# Fitting a nanobody to an Imm33-like domain

A site that mixes aromatic rings, charged side chains and exposed backbone poses a chemical problem: a binder has to cover the greasy parts while offering partners to the polar groups it takes out of water. The target here, a bacterial Imm33-like domain-containing protein, presents such a surface.

Target sequence: MTVVSEQIKECQDQNSIPIFPLFNQMIVISEGVLEGDFVDAVRYPSPQHMTGWWLTTNLYNNDIKTLKTIHYHHLAFKRPDLIKYLALPFGFRFLSENKMIWFDEGVLS

Starting nanobody: QLQLVESGGGLVQAGGSMRLSCAASRNIENYMMGWHRQAPGKQRELVAKIFWELTLYADSVKGRFTISRDNTKNTVYLQMNSLKVEDTAVYYCAARLVFLLSAYWGQGTQVTVSS

Folding the sequences together gives this model.
């Protein structure tokens, strides 16, 4: 099953239309994400150059200075396990540890 | 607890300009800050949002409104230019940490645009 097929399946399971991240869009990550840690993720409405995804781990302490942006393709290379979630539309959240997915109305308001 | 107080609203003629301010009770550097508005009989809607180096605007205000902040004064601004009667609303300041489910809200400031 291709990466795109998995993304479509996850969106279908959530009764949602996919919004695919683009190759050169930027994504926000905390320490631990590229190292393989479990992530807590949220997708905010964002400018066109951003995927809208913010990915954090237990190492993030709400200090914005510890966050960084990377290209989506870099994340896709380092964390292929996460890609299936990343076409979920704005407002969605997931926890990678237990594969929990939900819509958070607060994200859109 | 984070407290937000809006100011700068009032009556303005169509085509005019106005600047709203939102004073926060503590440092706002780590917060996603936003302006929302609610016109009579309508649902509250996002106007502009600023977090880190990113800004986002509703299509209806793009090119006319500018959100900015001054972290040293714990204040967020909304510069509103080329105002239209349709911009008449109560404007609310909001603050949210990225992963919290709820936001802090101000009491609002009325903006009335007359023709």
């Amino acid at each position: 099953m291709t990466v795109v097929s998995e993304q479509i399946k996850e969106c279908q399971d959530q009764n949602s239309i996919p919004i695919f991240p683009l190759f050169n869009q930027m994504i926000v990550i905390s320490e631990g994400v590229l190292e393989g840690d479990f992530v807590d993720a949220v997708r905010y409405p964002s400018p066109q150059h951003m995927t809208g995804w913010w990915l954090t781990t237990n190492l993030y302490n709400n200090d914005i200075k510890t966050l960084k942006t990377i290209h989506y393709h870099h994340l896709a290379f380092k964390r292929p396990d996460l890609i299936k979630y990343l076409a979920l539309p704005f407002g969605f959240r997931f926890l990678s540890e237990n594969k929990m997915i939900w819509f958070d109305e607060g994200v859109l308001s | 607890q984070l407290q937000l107080v809006e100011s700068g609203g009032g009556l303005v003629q169509a085509g005019g300009s106005m600047r709203l301010s939102c004073a926060a009770s503590r440092n706002i550097e780590n917060y996603m800050m936003g302006w929302h508005r609610q016109a009579p009989g309508k649902q509250r809607e996002l106007v502009a949002k600023i977090f880190w180096e990113l800004t986002l605007y509703a299509d209806s205000v793009k090119g006319r409104f500018t959100i900015s902040r001054d972290n040293t004064k714990n204040t967020v601004y909304l510069q509103m230019n080329s105002l239209k009667v349709e911009d008449t609303a109560v404007y609310y300041c909001a603050a949210r940490l990225v992963f919290l489910l709820s936001a802090y809200w101000g009491q609002g400031t009325q903006v009335t645009v007359s023709s």

All structures and binding effects here are model predictions, so experiments might show something different. Numbering is sequential along each chain, with no antibody scheme. Each mutant is made from the running best nanobody, initially the starting sequence, and replaces it only if predicted to bind better.

## CDR3 against the target's strands

The first mutant combines R to G at position 96 with F to G at position 99. Binder R96 forms a salt bridge with target D104 and hydrogen bonds to target Y44 and the G106 backbone, while binder F99 covers target D40, A41, V42, W54 and T56. Given both edits, the binder is predicted to bind worse. No reliable pose emerges. Lost side chains and a floppier loop could both contribute, and the edits cannot be separated.

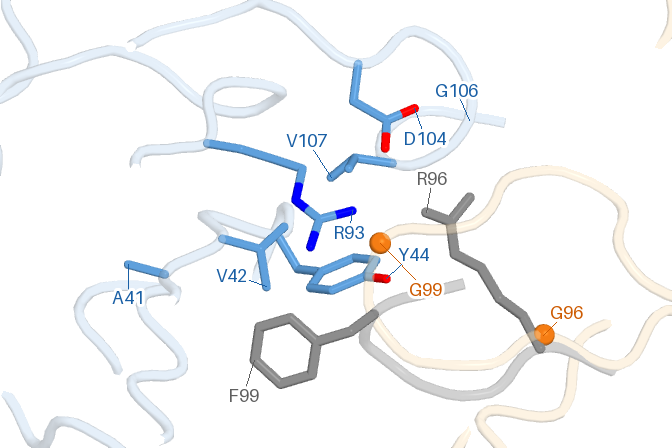
R to G at position 96 and F to G at position 99, overlaid on the earlier pose near target V42, Y44 and D104, with old side chains gray, new ones orange and target residues blue. Throughout, dashed lines are the polar contacts of just the one model drawn; some don't hold up in repeat predictions, and the text doesn't count them.

R to K at position 96 changes the side chain that reaches target Y44, D104 and G106. Predicted engagement of the target wanes sharply, and the binder cannot be placed with confidence. Positive charge alone seems insufficient: lysine lacks arginine's flat guanidinium group, which donates hydrogen bonds in several directions.

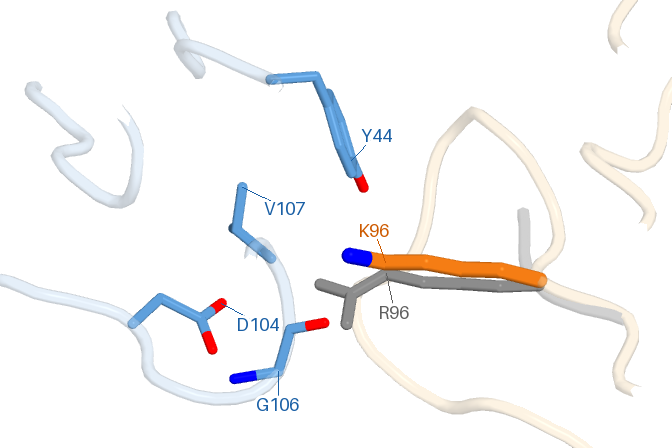
R to K at position 96, overlaid on the earlier pose near target Y44, D104 and G106.

L to A at position 100 trims a side chain with no consistent target contact. The predicted outcome is a more stable complex, and the edit is carried forward. The A100 backbone hydrogen bonds to target R93, binder W52 gains target W54, and binder L97 meets target N62. A smaller residue may let the loop settle closer.

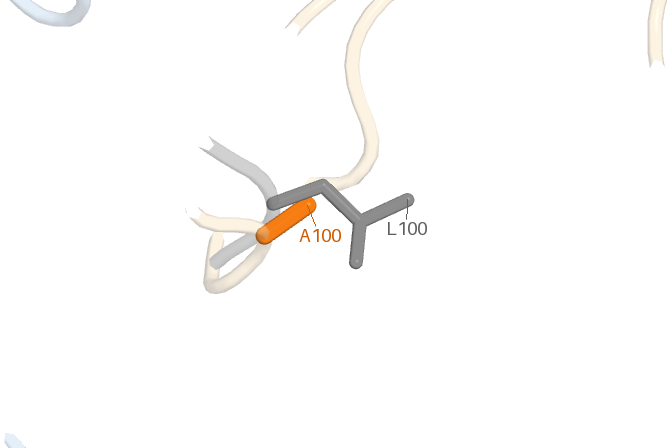
L to A at position 100, with no target residue near enough to draw.

## CDR1 and the patch around target W54

E to W at position 29 replaces a glutamate that forms a salt bridge with target K65. Following the edit, predicted binding is reduced. The tryptophan lies against target I64 and K65, but this packing apparently does not repay the lost charge pair.

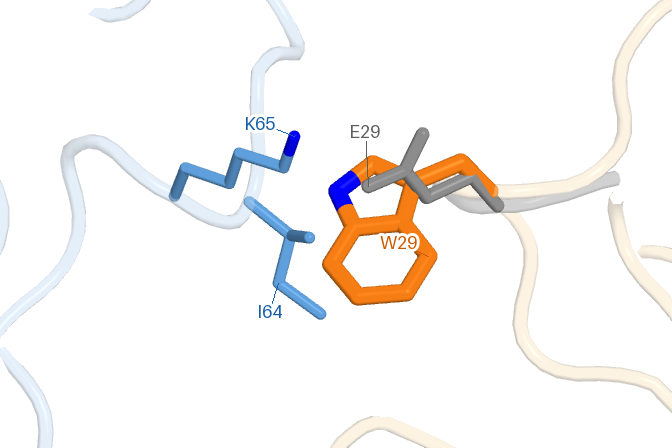
E to W at position 29, beside target I64 and K65.

W to F at position 52 alters a CDR2 ring resting on target W54, I64 and T69. This form is predicted to grip about as tightly, so the running best keeps tryptophan. Phenylalanine retains target W54 and I64 and trades T69 for L67, suggesting that either ring can cover this patch.

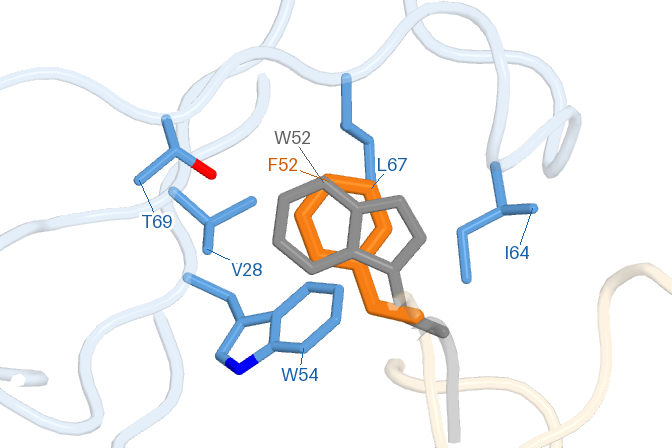
W to F at position 52, among target W54, I64, L67 and T69.

V to S at position 98 changes a CDR3 residue that touches target Y44 and W54 and hydrogen bonds to Y44 through its backbone. The takeaway is that predicted binding deteriorates greatly. No dependable pose is found, but a small polar side chain is probably a poor partner for these rings.

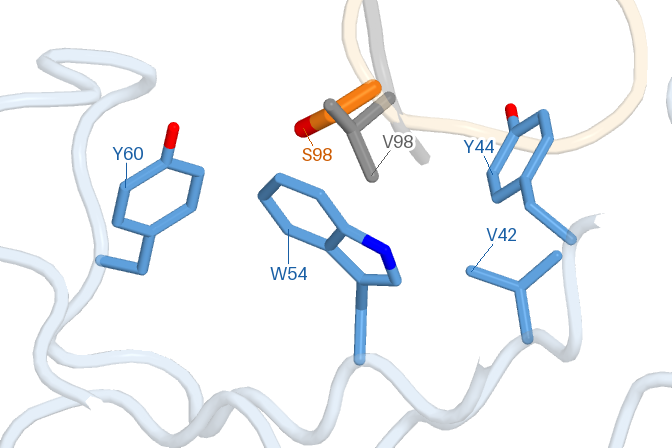
V to S at position 98, overlaid on the earlier pose near target V42, Y44 and W54.

F to A at position 51 removes a CDR2 ring that leans on target W54. With this edit the binder is expected to bind better, and the mutant becomes the running best. Alanine still touches target W54, while binder W52 loses that contact. The phenyl ring seems dispensable, though the contacts do not explain the gain.

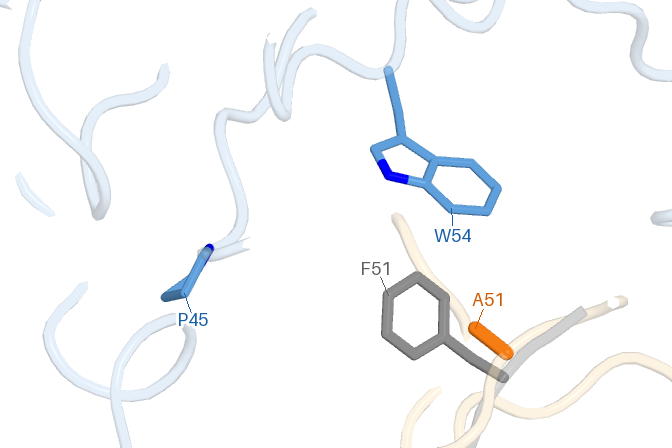
F to A at position 51, near target P45 and W54.

## The CDR3 tip beside target D40 and T56

F to P at position 99 replaces a ring spread across target D40, V42, W54, L55, T56 and Y60. Modelled engagement wanes steeply. Proline keeps only the backbone hydrogen bond to target R93. Binder V98 loses its bond to target Y44, and binder R96 its packing against target G106. Proline has no amide hydrogen and restricts the backbone, which may disturb its neighbours.

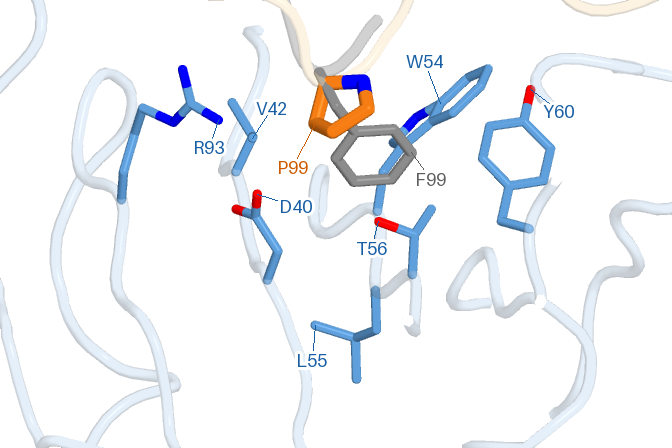
F to P at position 99, with target D40, W54, T56 and R93.

The next mutant pairs A to M at position 51, where alanine touches target W54, with F to L at position 99, where the ring makes the broad contacts just described. The expected outcome is a stabilized complex, and both edits are kept. M51 stays on target W54, which binder M32 and W52 now also reach. L99 retains target D40, T56 and the backbone bond to R93, while binder V98 stops packing against target Y44. Better coverage of target W54 may help, but neither edit is isolated.

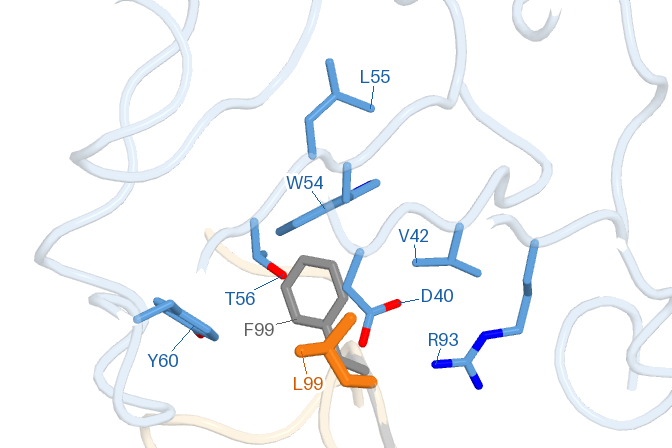
F to L at position 99, with target D40, V42, W54 and T56.

L to G at position 99 removes the side chain lying against target D40 and T56. After this edit, computed binding is reduced. The glycine backbone bonds to target Y44 and R93, but binder R96 and V98 lose their hydrogen bonds to target Y44. A side chain here may help keep the loop in register.

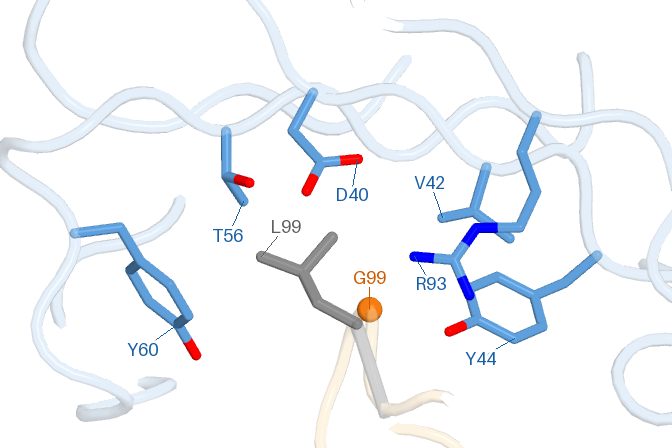
L to G at position 99, near target D40, Y44, T56 and R93.

## The target's N62 loop and aromatic strands

N to D at position 30 comes together with A to L at position 100. Binder N30, in CDR1, hydrogen bonds to the backbone of target N62 and I64, and the binder A100 backbone bonds to target R93. This form is predicted to grip far less tightly. D30 loses the bond to target N62 and sits near the like charge of target D63. L100 makes no lasting contact, and binder R96 loses its links to target Y44 and D104, although binder L101 now touches D104. Repulsion and loop displacement may both contribute.

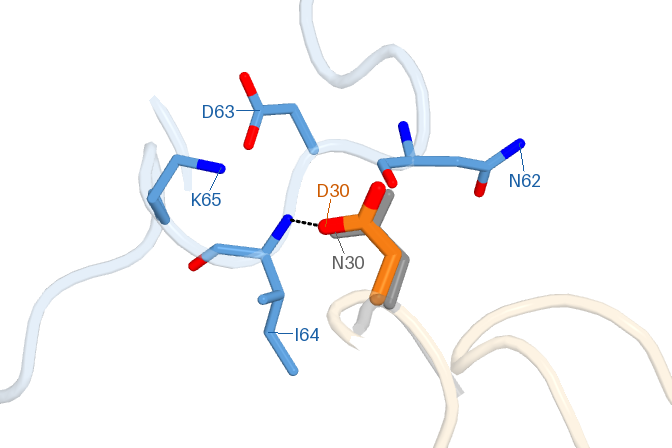
N to D at position 30, beside target N62, D63 and I64.

V to Y at position 98 enlarges a residue that touches target W54 and bonds through its backbone to target Y44. The takeaway: expected binding deteriorates markedly. Tyrosine contacts target V42, Y44, W54, T56 and Y60 and bonds to the W54 backbone. However, its own backbone bond to target Y44 is gone, and binder R96 loses Y44 too. The ring probably gains its contacts by displacing more useful ones.

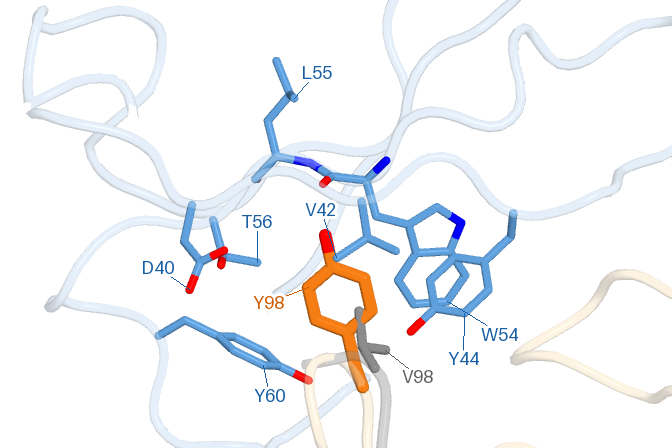
V to Y at position 98, among target V42, Y44, W54 and Y60.

K to L at position 49 changes a CDR2 lysine that only grazes target Y44, V107 and S109. Given leucine, the binder is predicted to bind worse. The new residue makes no regular contact, and such faint interactions leave the result largely unexplained.

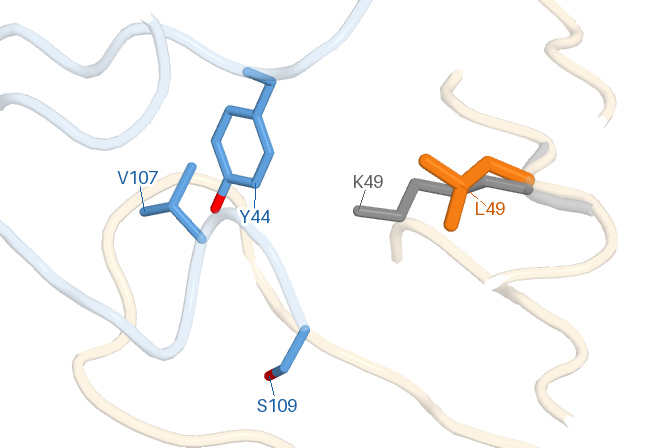
K to L at position 49, near target Y44, V107 and S109.

V to F at position 98 puts a ring without a hydroxyl where valine meets target W54 and Y44. Predicted engagement falls a long way. Phenylalanine touches target V42, Y44, W54 and T56 and preserves the backbone bond to Y44. Yet binder R96 again loses target Y44, and binder A100 loses target R93. Bulk is the likely problem shared with tyrosine.

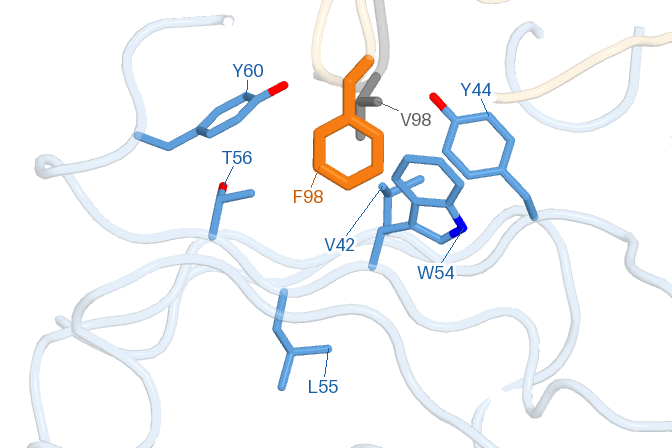
V to F at position 98, among target V42, Y44, W54 and T56.

Another mutant joins N to V at position 30 with R to L at position 96. The asparagine bonds to the backbone of target N62 and I64, and the arginine engages target Y44, D104, G106 and V107. The computed outcome is a greatly destabilized complex, with no trustworthy pose. Neither new side chain can hydrogen bond, a plausible cause, though their shares are unknown.

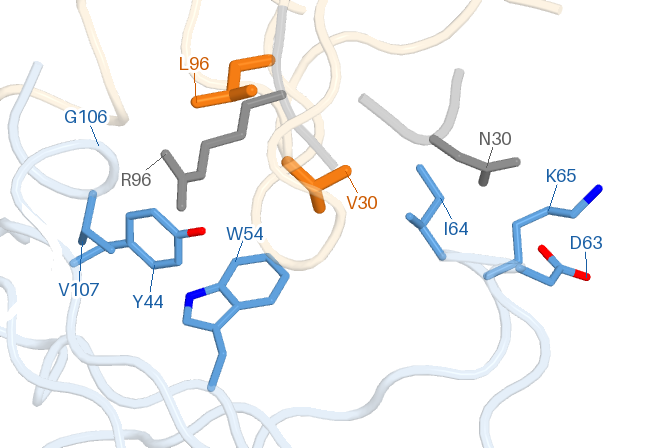
N to V at position 30 and R to L at position 96, with target Y44, D63, I64 and G106.

N to F at position 30 accompanies L to G at position 99. The old side chains lie against target N62 and D63, and target D40 and T56, respectively. Following both edits, predicted binding is much reduced, and the binder's placement is uncertain. The glycine edit alone costs less, suggesting that a ring in place of the amide adds to the damage.

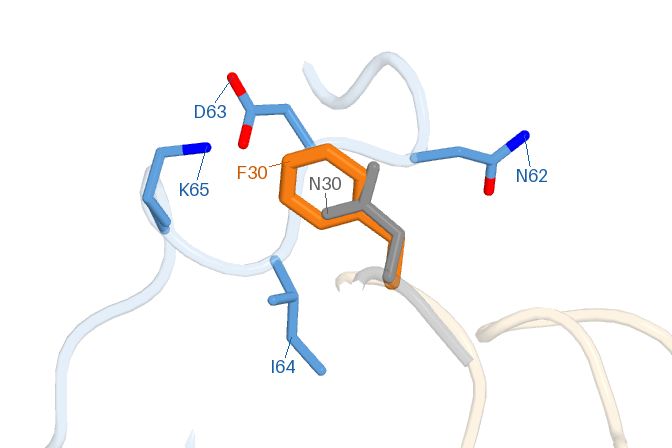
N to F at position 30, overlaid on the earlier pose near target N62, D63 and I64.

## The target's P47 loop and the polar groups around CDR3

T to Y at position 55 is paired with L to R at position 99. Binder T55, in CDR2, brushes target P47, while binder L99 rests on target D40 and T56. This form is expected to grip more tightly and becomes the running best. Y55 still only brushes target P47. R99 keeps leucine's contacts and adds hydrogen bonds to target T56 and the backbone of T57 and Y60, while binder W105 reaches target S109. Arginine plausibly suits these acceptors and the nearby acid, but a contribution from tyrosine cannot be excluded.

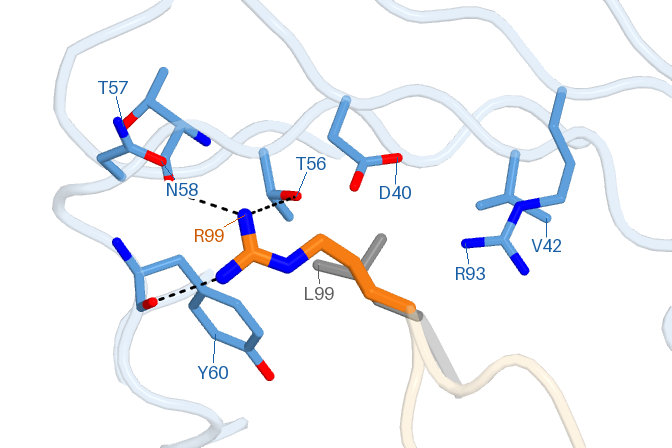
L to R at position 99, with target D40, T56, T57 and Y60.

R to G at position 99 removes the side chain bonded to target T56, T57 and Y60. The takeaway is that modelled binding deteriorates. Glycine makes backbone bonds to target Y44 and R93, while binder V98 loses its bond to target Y44 and binder R96 stops packing against target Y44 and G106. Again, glycine's effect appears to spread along the loop.

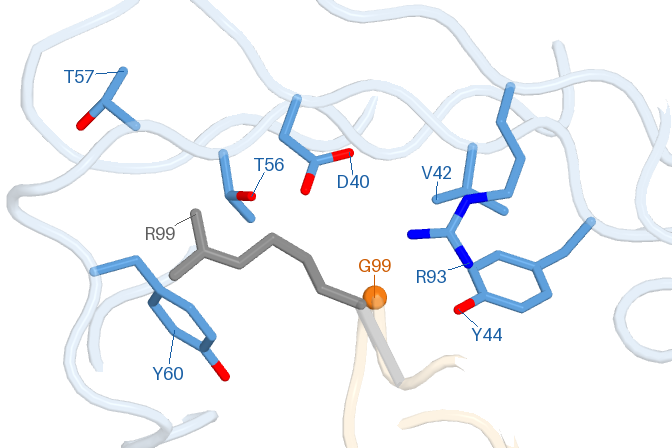
R to G at position 99, near target D40, Y44, T56 and R93.

R to Q at position 96 puts a neutral amide where arginine pairs with target D104 and lies against target Y44, G106 and V107. With glutamine, the binder is expected to bind worse. Only the bond to the target G106 backbone survives at this position, though binder M51 gains target Y44. The lost salt bridge and packing probably matter, but lysine's larger penalty warns against explaining this position by charge alone.

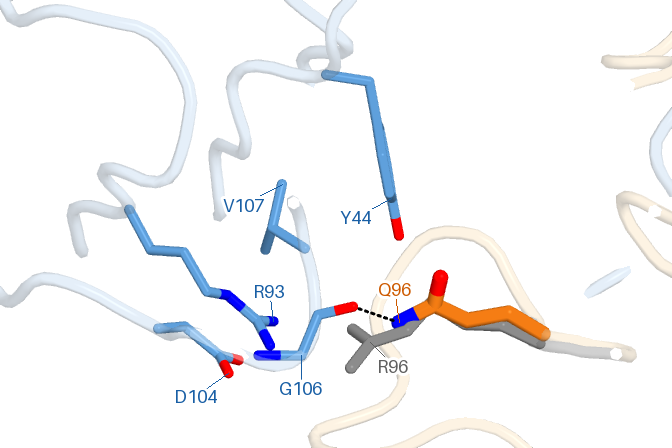
R to Q at position 96, near target Y44, D104 and G106.

## The whole interface

The overall best design differs from the start by F to M at position 51, T to Y at position 55, F to R at position 99 and L to A at position 100. It is predicted to bind far better, with a confidently modelled interface.

Final nanobody: QLQLVESGGGLVQAGGSMRLSCAASRNIENYMMGWHRQAPGKQRELVAKIMWELYLYADSVKGRFTISRDNTKNTVYLQMNSLKVEDTAVYYCAARLVRALSAYWGQGTQVTVSS

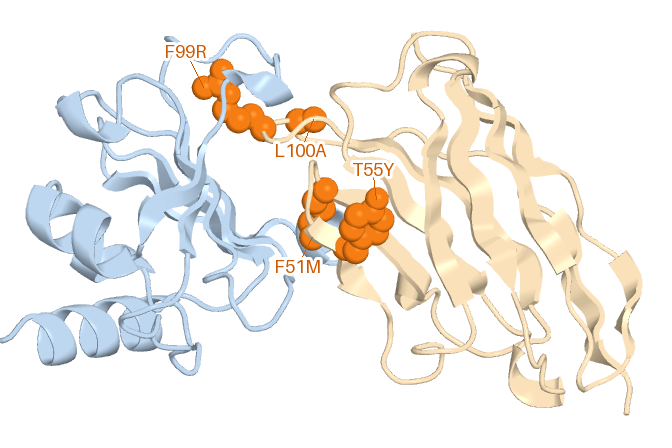
The final complex, with the target pale blue, the binder pale orange and side chains that differ from the start as orange spheres.

The predictions favor a binder anchored by CDR3. Position 96 wants arginine to span target Y44, D104 and G106. Position 98 wants a compact hydrophobe, valine, against target W54. Position 99 accepts several substantial side chains, with arginine in the best combination, and position 100 prefers alanine to leucine, apparently so that its backbone can reach target R93.

Around this anchor, the predictions favor binder E29 opposite target K65, a neutral amide at binder position 30, and retention of binder K49. Binder position 51 does well with alanine or methionine, and position 52 with either tryptophan or phenylalanine. The predictions disfavor replacing binder R96, serine or aromatic rings at position 98, and glycine or proline at position 99. Judge each edit by what happens to its neighbours as well as by the contacts it gains.